# Exploring a minibinder against a CdiI immunity protein

The binder covers a largely helical surface of a CdiI immunity protein domain-containing protein from Enterobacterales, where acidic and polar side chains lie among hydrophobic patches. Its 90 residues meet this surface mainly through helices 1 and 3 and the N-terminal loop.

Target sequence: MFPSDDCNELNTLITAYFGQDYDLIDDSEDIERKIDIYIRCSDRPSREDLLNNIDTFLAAEDDPERLFLDYYGFHFSPTLWNTTAVGFLQLVRQKISQSLS

Starting binder: PPRPRVELTPEQREILPKLIRVMSKAEKEYNRMRAERGEPLSPEEVAAESMDFQRRKVSGYVRENGIDPKLEEVLERFIYRRALFILRRR

The predicted pose of the binder on its target:
């Protein structure tokens, strides 16, 4: 079962940086720039939680692409940002991991 | 339905991620407290309690730091969107 309450940091990233009103923090449509702003405005424990949230999501037994759209699709449509749900999550994981190394 | 456009100064735009962080940490704290309490609540009750807790923490931060109260109204939009995870029964 996917534990939505445990994904606080992933929920925050998506709803605040990529959901409705995404342009209030940053008016670009550059996924990497928005992730960089999240990194600058988060502490190390929050970024570690985000990595855990992503890994938990990707380890789910269902199709991750479909699961993401079911869970987050109301807030964020990856195709409108020229990516897939899995591609988006992998990019976030990569950038967050780099910031922690 | 269209939402009113919000115009923020560059200064307000720089503050917004900090307020979102306050909101997010409040939600996490509320979830921890609710889990420790153990009493089952309906999705509507959880959403209402969580939003109220987030509002109080944001309002306190805004007041303590002399932040423009307009940003509390902006944060209400983000707080409501967090409640939608609960209300859509994910």
């Amino acid at each position: 079962m996917f534990p939505s309450d445990d994904c606080n940091e992933l929920n925050t990233l998506i709803t605040a940086y990529f959901g409705q009103d995404y342009d209030l923090i940053d008016d670009s449509e550059d996924i990497e720039r928005k992730i960089d702003i999240y990194i600058r405005c988060s502490d190390r424990p929050s970024r570690e939680d985000l990595l855990n949230n992503i890994d938990t999501f990707l380890a789910a037994e269902d199709d991750p692409e479909r699961l993401f759209l079911d869970y987050y699709g109301f807030h964020f449509s990856p195709t409108l940002w020229n990516t897939t749900a899995v591609g988006f999550l992998q990019l976030v994981r990569q950038k967050i991991s780099q910031s922690l190394s | 339905p269209p939402r009113p456009r919000v115009e923020l100064t560059p200064e307000q735009r720089e503050i917004l991620p900090k307020l979102i962080r306050v909101m997010s940490k409040a939600e996490k704290e509320y979830n921890r407290m609710r889990a420790e309490r153990g009493e089952p609540l309906s999705p509507e009750e959880v959403a209402a309690e969580s939003m109220d807790f987030q509002r109080r923490k944001v309002s306190g931060y805004v007041r303590e730091n002399g932040i423009d109260p307009k940003l509390e109204e902006v944060l209400e939009r983000f707080i409501y969107r967090r409640a939608l995870f609960i209300l859509r029964r994910r």

All structures and outcomes here are computed predictions, with no experimental check. Each candidate is made from the parent, the best design so far, and its changes carry forward only if it becomes the new parent.

## 1. Arg13Met + Arg21His

In binder helix 1, Arg13 hydrogen-bonds to the backbone of target Asp23 and Leu24, and Arg21 forms a salt bridge with target Glu9. What does replacing both do?

Result: The candidate is predicted to bind more tightly and becomes the parent. Met13 only grazes the target, while His21 rests against target Ser42 and Asp43. Binder Ser24 picks up a hydrogen bond to target Glu9, perhaps offsetting the lost bridge.

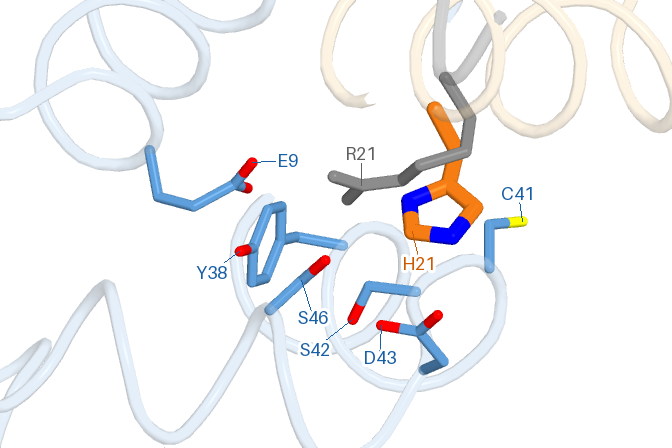
Arg21His near target Glu9, Ser42 and Asp43, with the old side chain gray, the new one orange and target residues blue. Dashes in these pictures mark polar contacts in a single prediction; some don't hold up in repeat predictions, and the text doesn't count them.

## 2. Ser24Gln + Lys25Leu

Further along helix 1, Ser24 hydrogen-bonds to target Asn8, Glu9 and Thr12, and Lys25 pairs with target Asp43. How do glutamine and leucine compare?

Result: They score far below the parent. Gln24 keeps only the Glu9 hydrogen bond, and leucine cannot form a salt bridge. The thinner polar network is a likely cause.

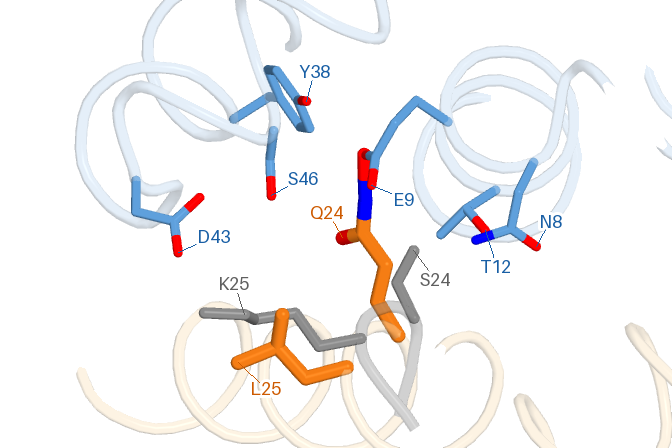
Ser24Gln + Lys25Leu beside target Asn8, Glu9, Thr12 and Asp43.

## 3. Arg81Asn + Arg88Asn

In helix 3, Arg81 forms a salt bridge with target Asp21 and touches target Gln20 and His75, while Arg88 brushes target Phe74. What if both are shortened?

Result: Predicted binding is about the same. Asn81 hydrogen-bonds to target Asp21 and Asn88 stays peripheral, suggesting that neither charge is essential.

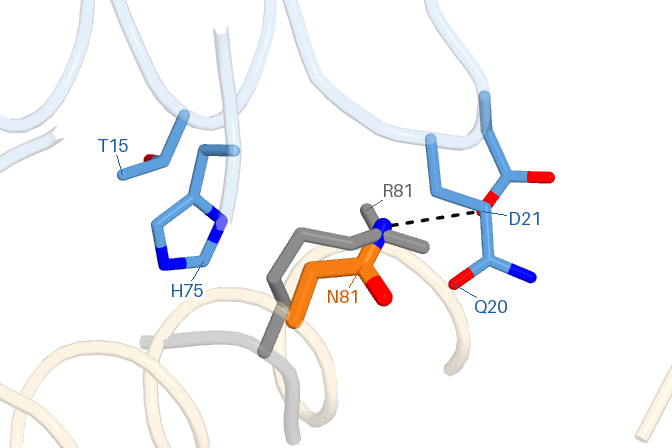
Arg81Asn with target Gln20, Asp21 and His75.

## 4. Ile20Thr + Phe85Asp

Ile20 in helix 1 lies against target Ala16 and Ile25, and Phe85 in helix 3 against target Asn11, Thr15, Tyr72 and His75. How do polar replacements fare?

Result: This is a much poorer predicted binder. Thr20 makes only glancing contact, and Asp85 retains just target His75. Lost hydrophobic packing at either site could be responsible.

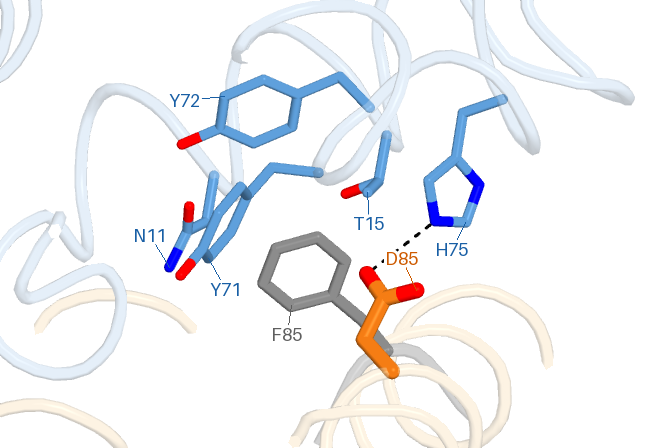
Phe85Asp among target Asn11, Thr15, Tyr72 and His75.

## 5. His21Thr + Phe85Glu

What happens when threonine replaces His21, beside target Ser42 and Asp43, and glutamate replaces the Phe85 ring against target Tyr72 and its neighbors?

Result: The pair is predicted to impair binding greatly. Thr21 hardly reaches the target, and Glu85 makes a hydrogen bond to target His75, probably a poor substitute for the ring's broad contact.

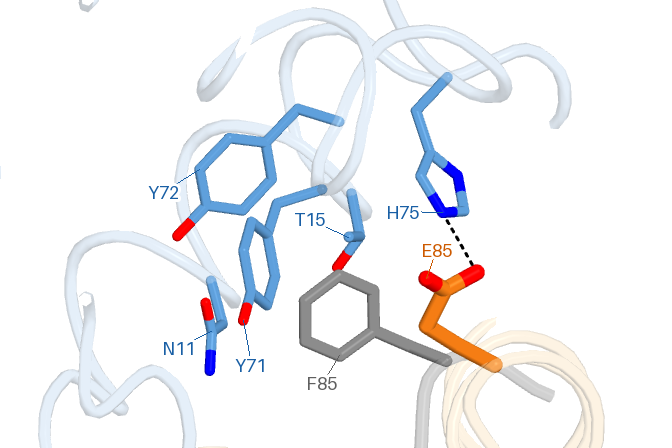
Phe85Glu near target Tyr72 and His75.

## 6. Pro17Met + Arg81Leu

Pro17 in helix 1 sits on target Ile37 and Cys41, and Arg81 pairs with target Asp21. What do methionine and leucine bring?

Result: The candidate scores far below the parent. Met17 adds contacts with target Tyr17 and Tyr22, but Leu81 loses the salt bridge, and binder Val6, Leu8 and Leu16 leave target Leu24. The longer methionine may disturb how the binder sits.

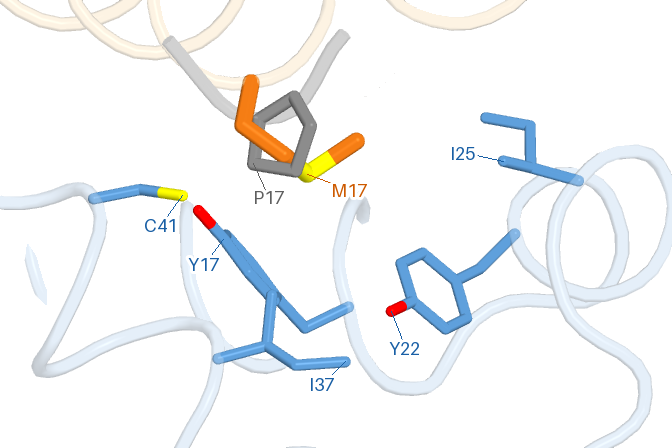
Pro17Met with target Tyr17, Tyr22, Ile37 and Cys41.

## 7. His21Ser + Ser24Asn

His21 meets target Ser42 and Asp43, while Ser24 bonds to target Asn8, Glu9 and Thr12. What if the first shrinks and the second grows?

Result: The design is predicted to bind more weakly. Asn24 keeps those partners but loses a backbone hydrogen bond to target Asn8, and Ser21 is almost out of contact. Either loss may matter.

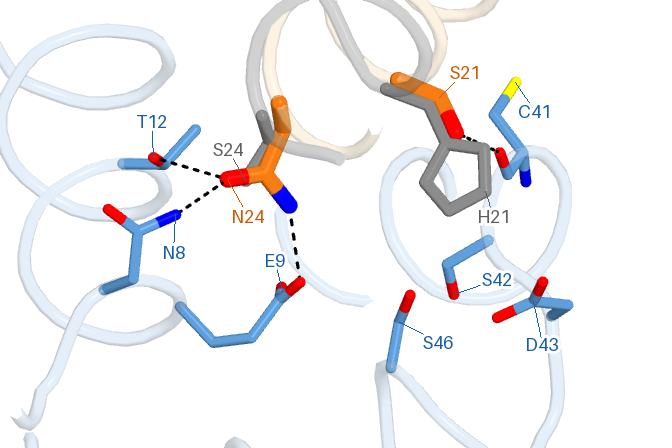
His21Ser + Ser24Asn beside target Asn8, Glu9, Thr12 and Ser42.

## 8. Met13Arg + Arg81Asp

Met13 skims the target around Leu24, and Arg81 pairs with target Asp21. What comes of restoring one arginine and reversing the other's charge?

Result: The candidate scores about level with the parent. Arg13 regains its bonds to the target backbone, while Asp81 puts a like charge near target Asp21. The effects may cancel, or both may be small.

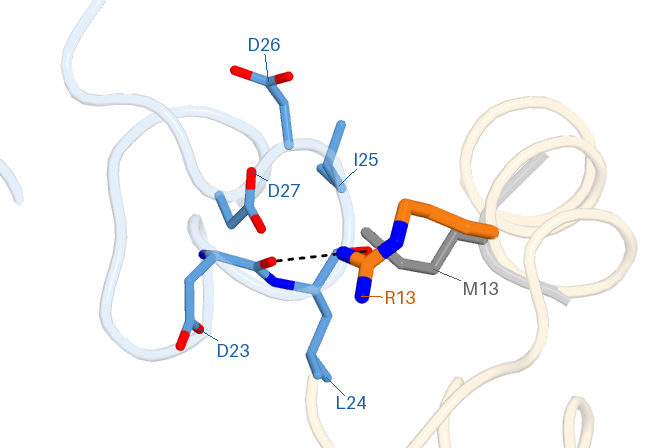
Met13Arg alongside target Asp23, Leu24 and Ile25.

## 9. Ile20Gln + Phe85Val

How do glutamine and valine perform in place of Ile20, on target Ala16 and Ile25, and Phe85, which spans target Asn11, Thr15, Tyr72 and His75?

Result: Much weaker binding is predicted. Binder Gln20 keeps only target Ala16, and Val85 only target Tyr72. Hydrophobicity alone may be insufficient at position 85, though the other change could also explain the drop.

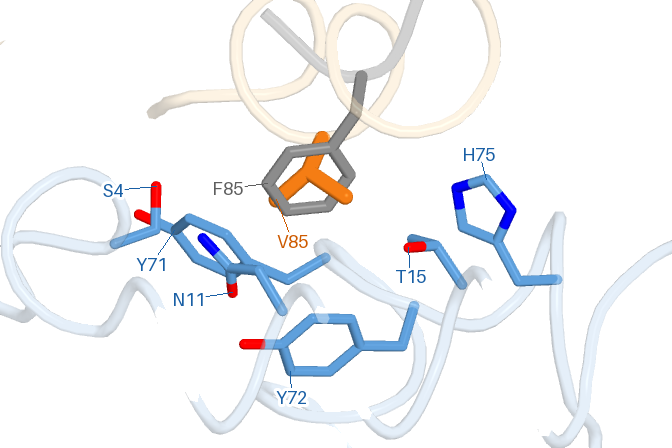
Phe85Val among target Asn11, Thr15, Tyr72 and His75.

## 10. Met13Arg + Arg82Tyr

Met13 lies loosely near target Leu24, and Arg82 in helix 3 only brushes target Asn8, Asn11, Thr12 and Thr15. What do arginine and tyrosine do there?

Result: This is a better predicted binder and becomes the parent. Arg13 again bonds to the target backbone. Tyr82 hydrogen-bonds to target Asn8 and Asn11 and lies against target Asn11 and Thr12. A ring bearing a hydroxyl plausibly suits this uncharged polar patch, although its effect is not isolated.

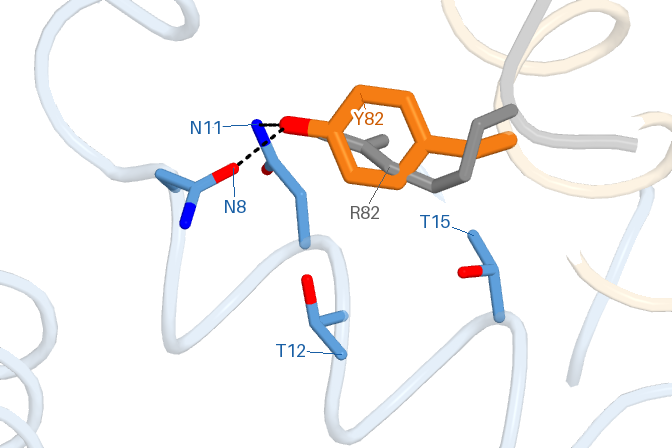
Arg82Tyr with target Asn8, Asn11, Thr12 and Thr15.

## 11. Ala35Lys + Arg89Gln

Ala35 in helix 1 has no lasting target contact, while Arg89 in the tail touches target Ser4 and Tyr71 and pairs with target Asp5. Does moving the positive charge matter?

Result: Predicted binding hardly changes. Lys35 forms salt bridges with target Asp5 and Asp6, perhaps compensating for the one lost at position 89.

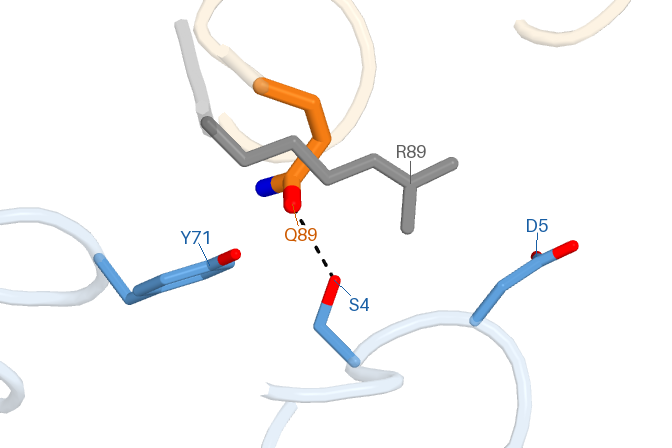
Arg89Gln near target Ser4, Asp5 and Tyr71.

## 12. Asn65His + Phe85His

Asn65 in helix 2 is outside the interface, whereas Phe85 now also reaches target Ser4 and Tyr71. What if both become histidine?

Result: The candidate roughly ties with the parent. His65 remains uninvolved. His85 preserves most of the packing and hydrogen-bonds to target Ser4 and Asn11, suggesting that a flat ring of similar size suffices.

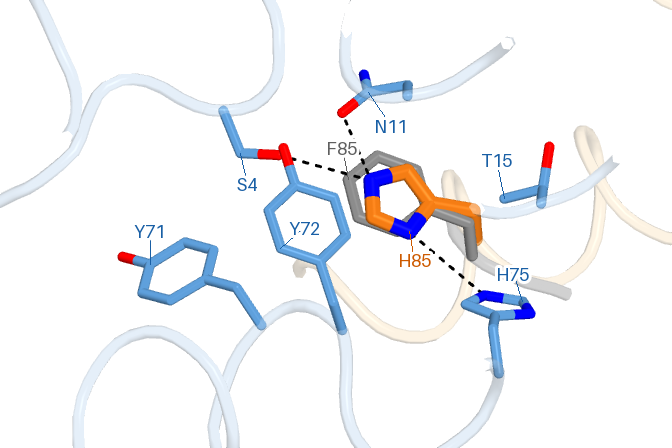
Phe85His among target Ser4, Asn11, Tyr72 and His75.

## 13. Tyr82Arg + Leu84Val

Tyr82 engages target Asn8, Asn11 and Thr12, and nearby Leu84 leans on target Phe74. How does a return to arginine fare alongside a smaller valine?

Result: The changes are predicted to impair binding. Arg82 hydrogen-bonds to target Asn8 and Thr12, and Val84 still meets target Phe74, but binder Phe85 loses target Ser4 and Tyr71. This fits a benefit from tyrosine, though valine may contribute to the decline.

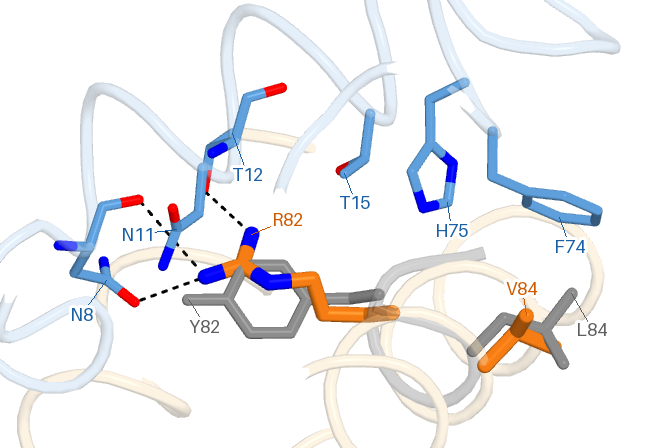
Tyr82Arg + Leu84Val with target Asn8, Asn11, Thr12 and Phe74.

## 14. Phe78Arg + Arg90Lys

Phe78 in helix 3 covers target Ala16, Asp21, Leu24 and Ile25, and terminal Arg90 grazes target Asp70 and Tyr71. What follows from changing both?

Result: The design scores below the parent. Arg78 hydrogen-bonds to target Thr15 and keeps Ala16 but leaves the other partners, while Lys90 has no steady contact. Uncovering the hydrophobic patch probably explains the cost.

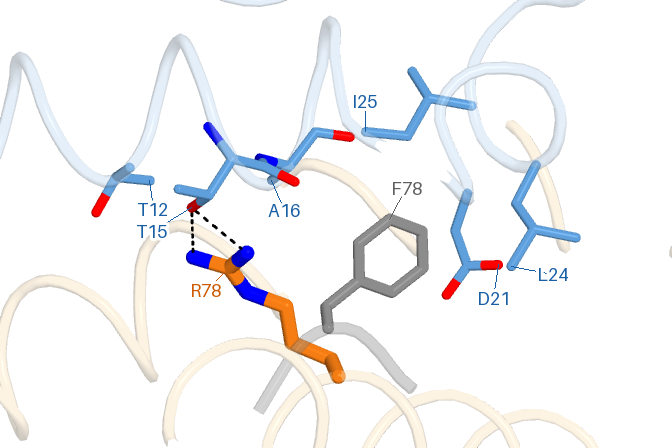
Phe78Arg beside target Thr15, Ala16, Leu24 and Ile25.

## 15. Phe78Ile + Phe85Lys

Phe78 occupies the patch around target Leu24, and Phe85 the one around target Tyr72. What happens without either ring?

Result: Binding is predicted to be far weaker. Ile78 touches only target Ala16, and Lys85 just bonds to the backbone of target Tyr71. Neither seems to replace the aromatic surface.

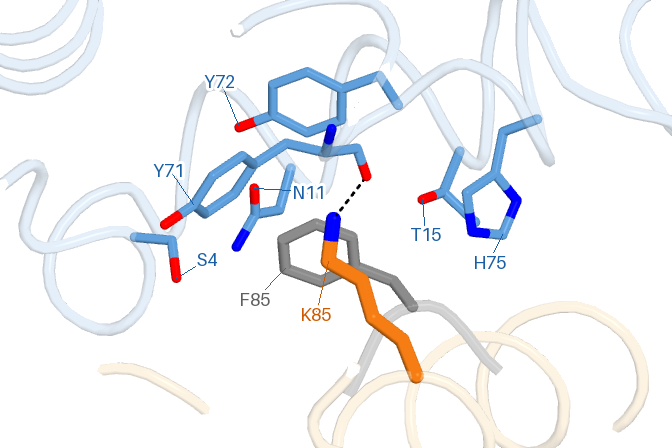
Phe85Lys near target Tyr71, Tyr72 and His75.

## 16. Leu16Arg + Lys28Phe

In helix 1, Leu16 rests on target Leu24 and Lys28 pairs with target Asp49. What if the hydrophobic site becomes charged and the charged site hydrophobic?

Result: The candidate is a far poorer predicted binder. It cannot be placed reliably on the target, so contacts offer no explanation.

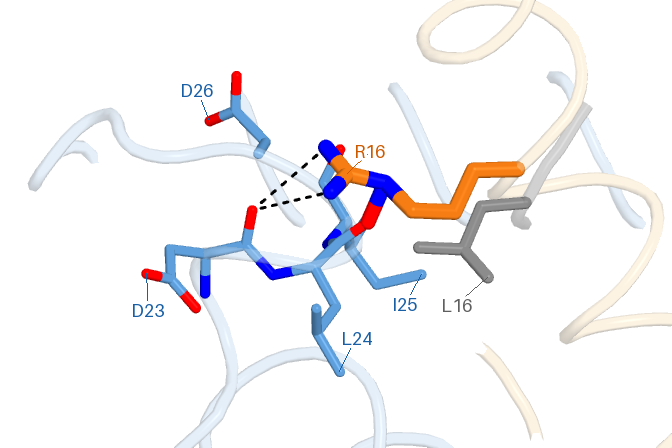
Leu16Arg with target Asp23, Leu24 and Ile25.

## 17. Phe78Trp + Phe85Trp

How do larger rings compare with Phe78, on target Leu24 and Ile25, and Phe85, on target Tyr72 and its neighbors?

Result: They score far below the parent. Trp78 loses target Ile25, Trp85 scarcely makes contact, and binder Tyr82 separates from target Asn11. The extra bulk may not fit.

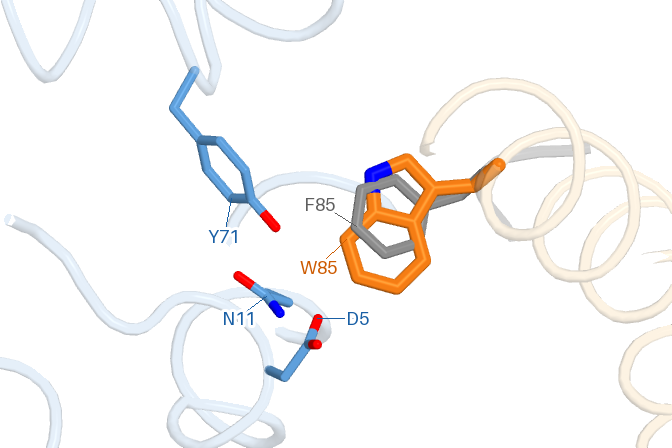
Phe85Trp near target Asp5, Asn11 and Tyr71, with the old binder overlaid on the new pose.

## What does this target want from a binder?

Candidate 10 is the best design and scores far above the start. It carries Arg21His + Arg82Tyr, position 13 having returned to arginine.

Final binder: PPRPRVELTPEQREILPKLIHVMSKAEKEYNRMRAERGEPLSPEEVAAESMDFQRRKVSGYVRENGIDPKLEEVLERFIYRYALFILRRR

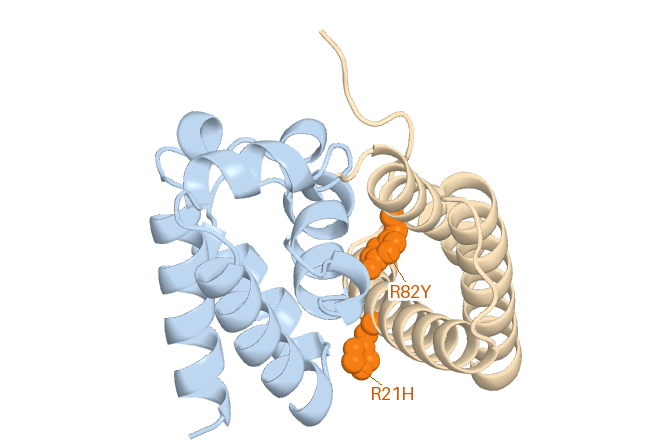
The final complex, with the target pale blue, the binder pale orange and the Arg21His and Arg82Tyr side chains as orange spheres.

Because changes come in pairs, preferences at single positions are inferences. On binder helix 3, the predictions favor moderately sized rings: phenylalanine at 78 for the hydrophobic patch, tyrosine at 82 for packing and hydrogen bonds, and phenylalanine or histidine at 85. On helix 1, they favor keeping nonpolar Leu16, Pro17 and Ile20, histidine at 21, a small hydrogen-bonding serine at 24, and Lys25 and Lys28 opposite target acids.

Binder positions 35, 65, 88 and 89 appear tolerant, and 81 accepts polar replacements. The predictions disfavor charged, small or oversized side chains at 85, polar ones at 20, and giving up broad packing for an isolated hydrogen bond.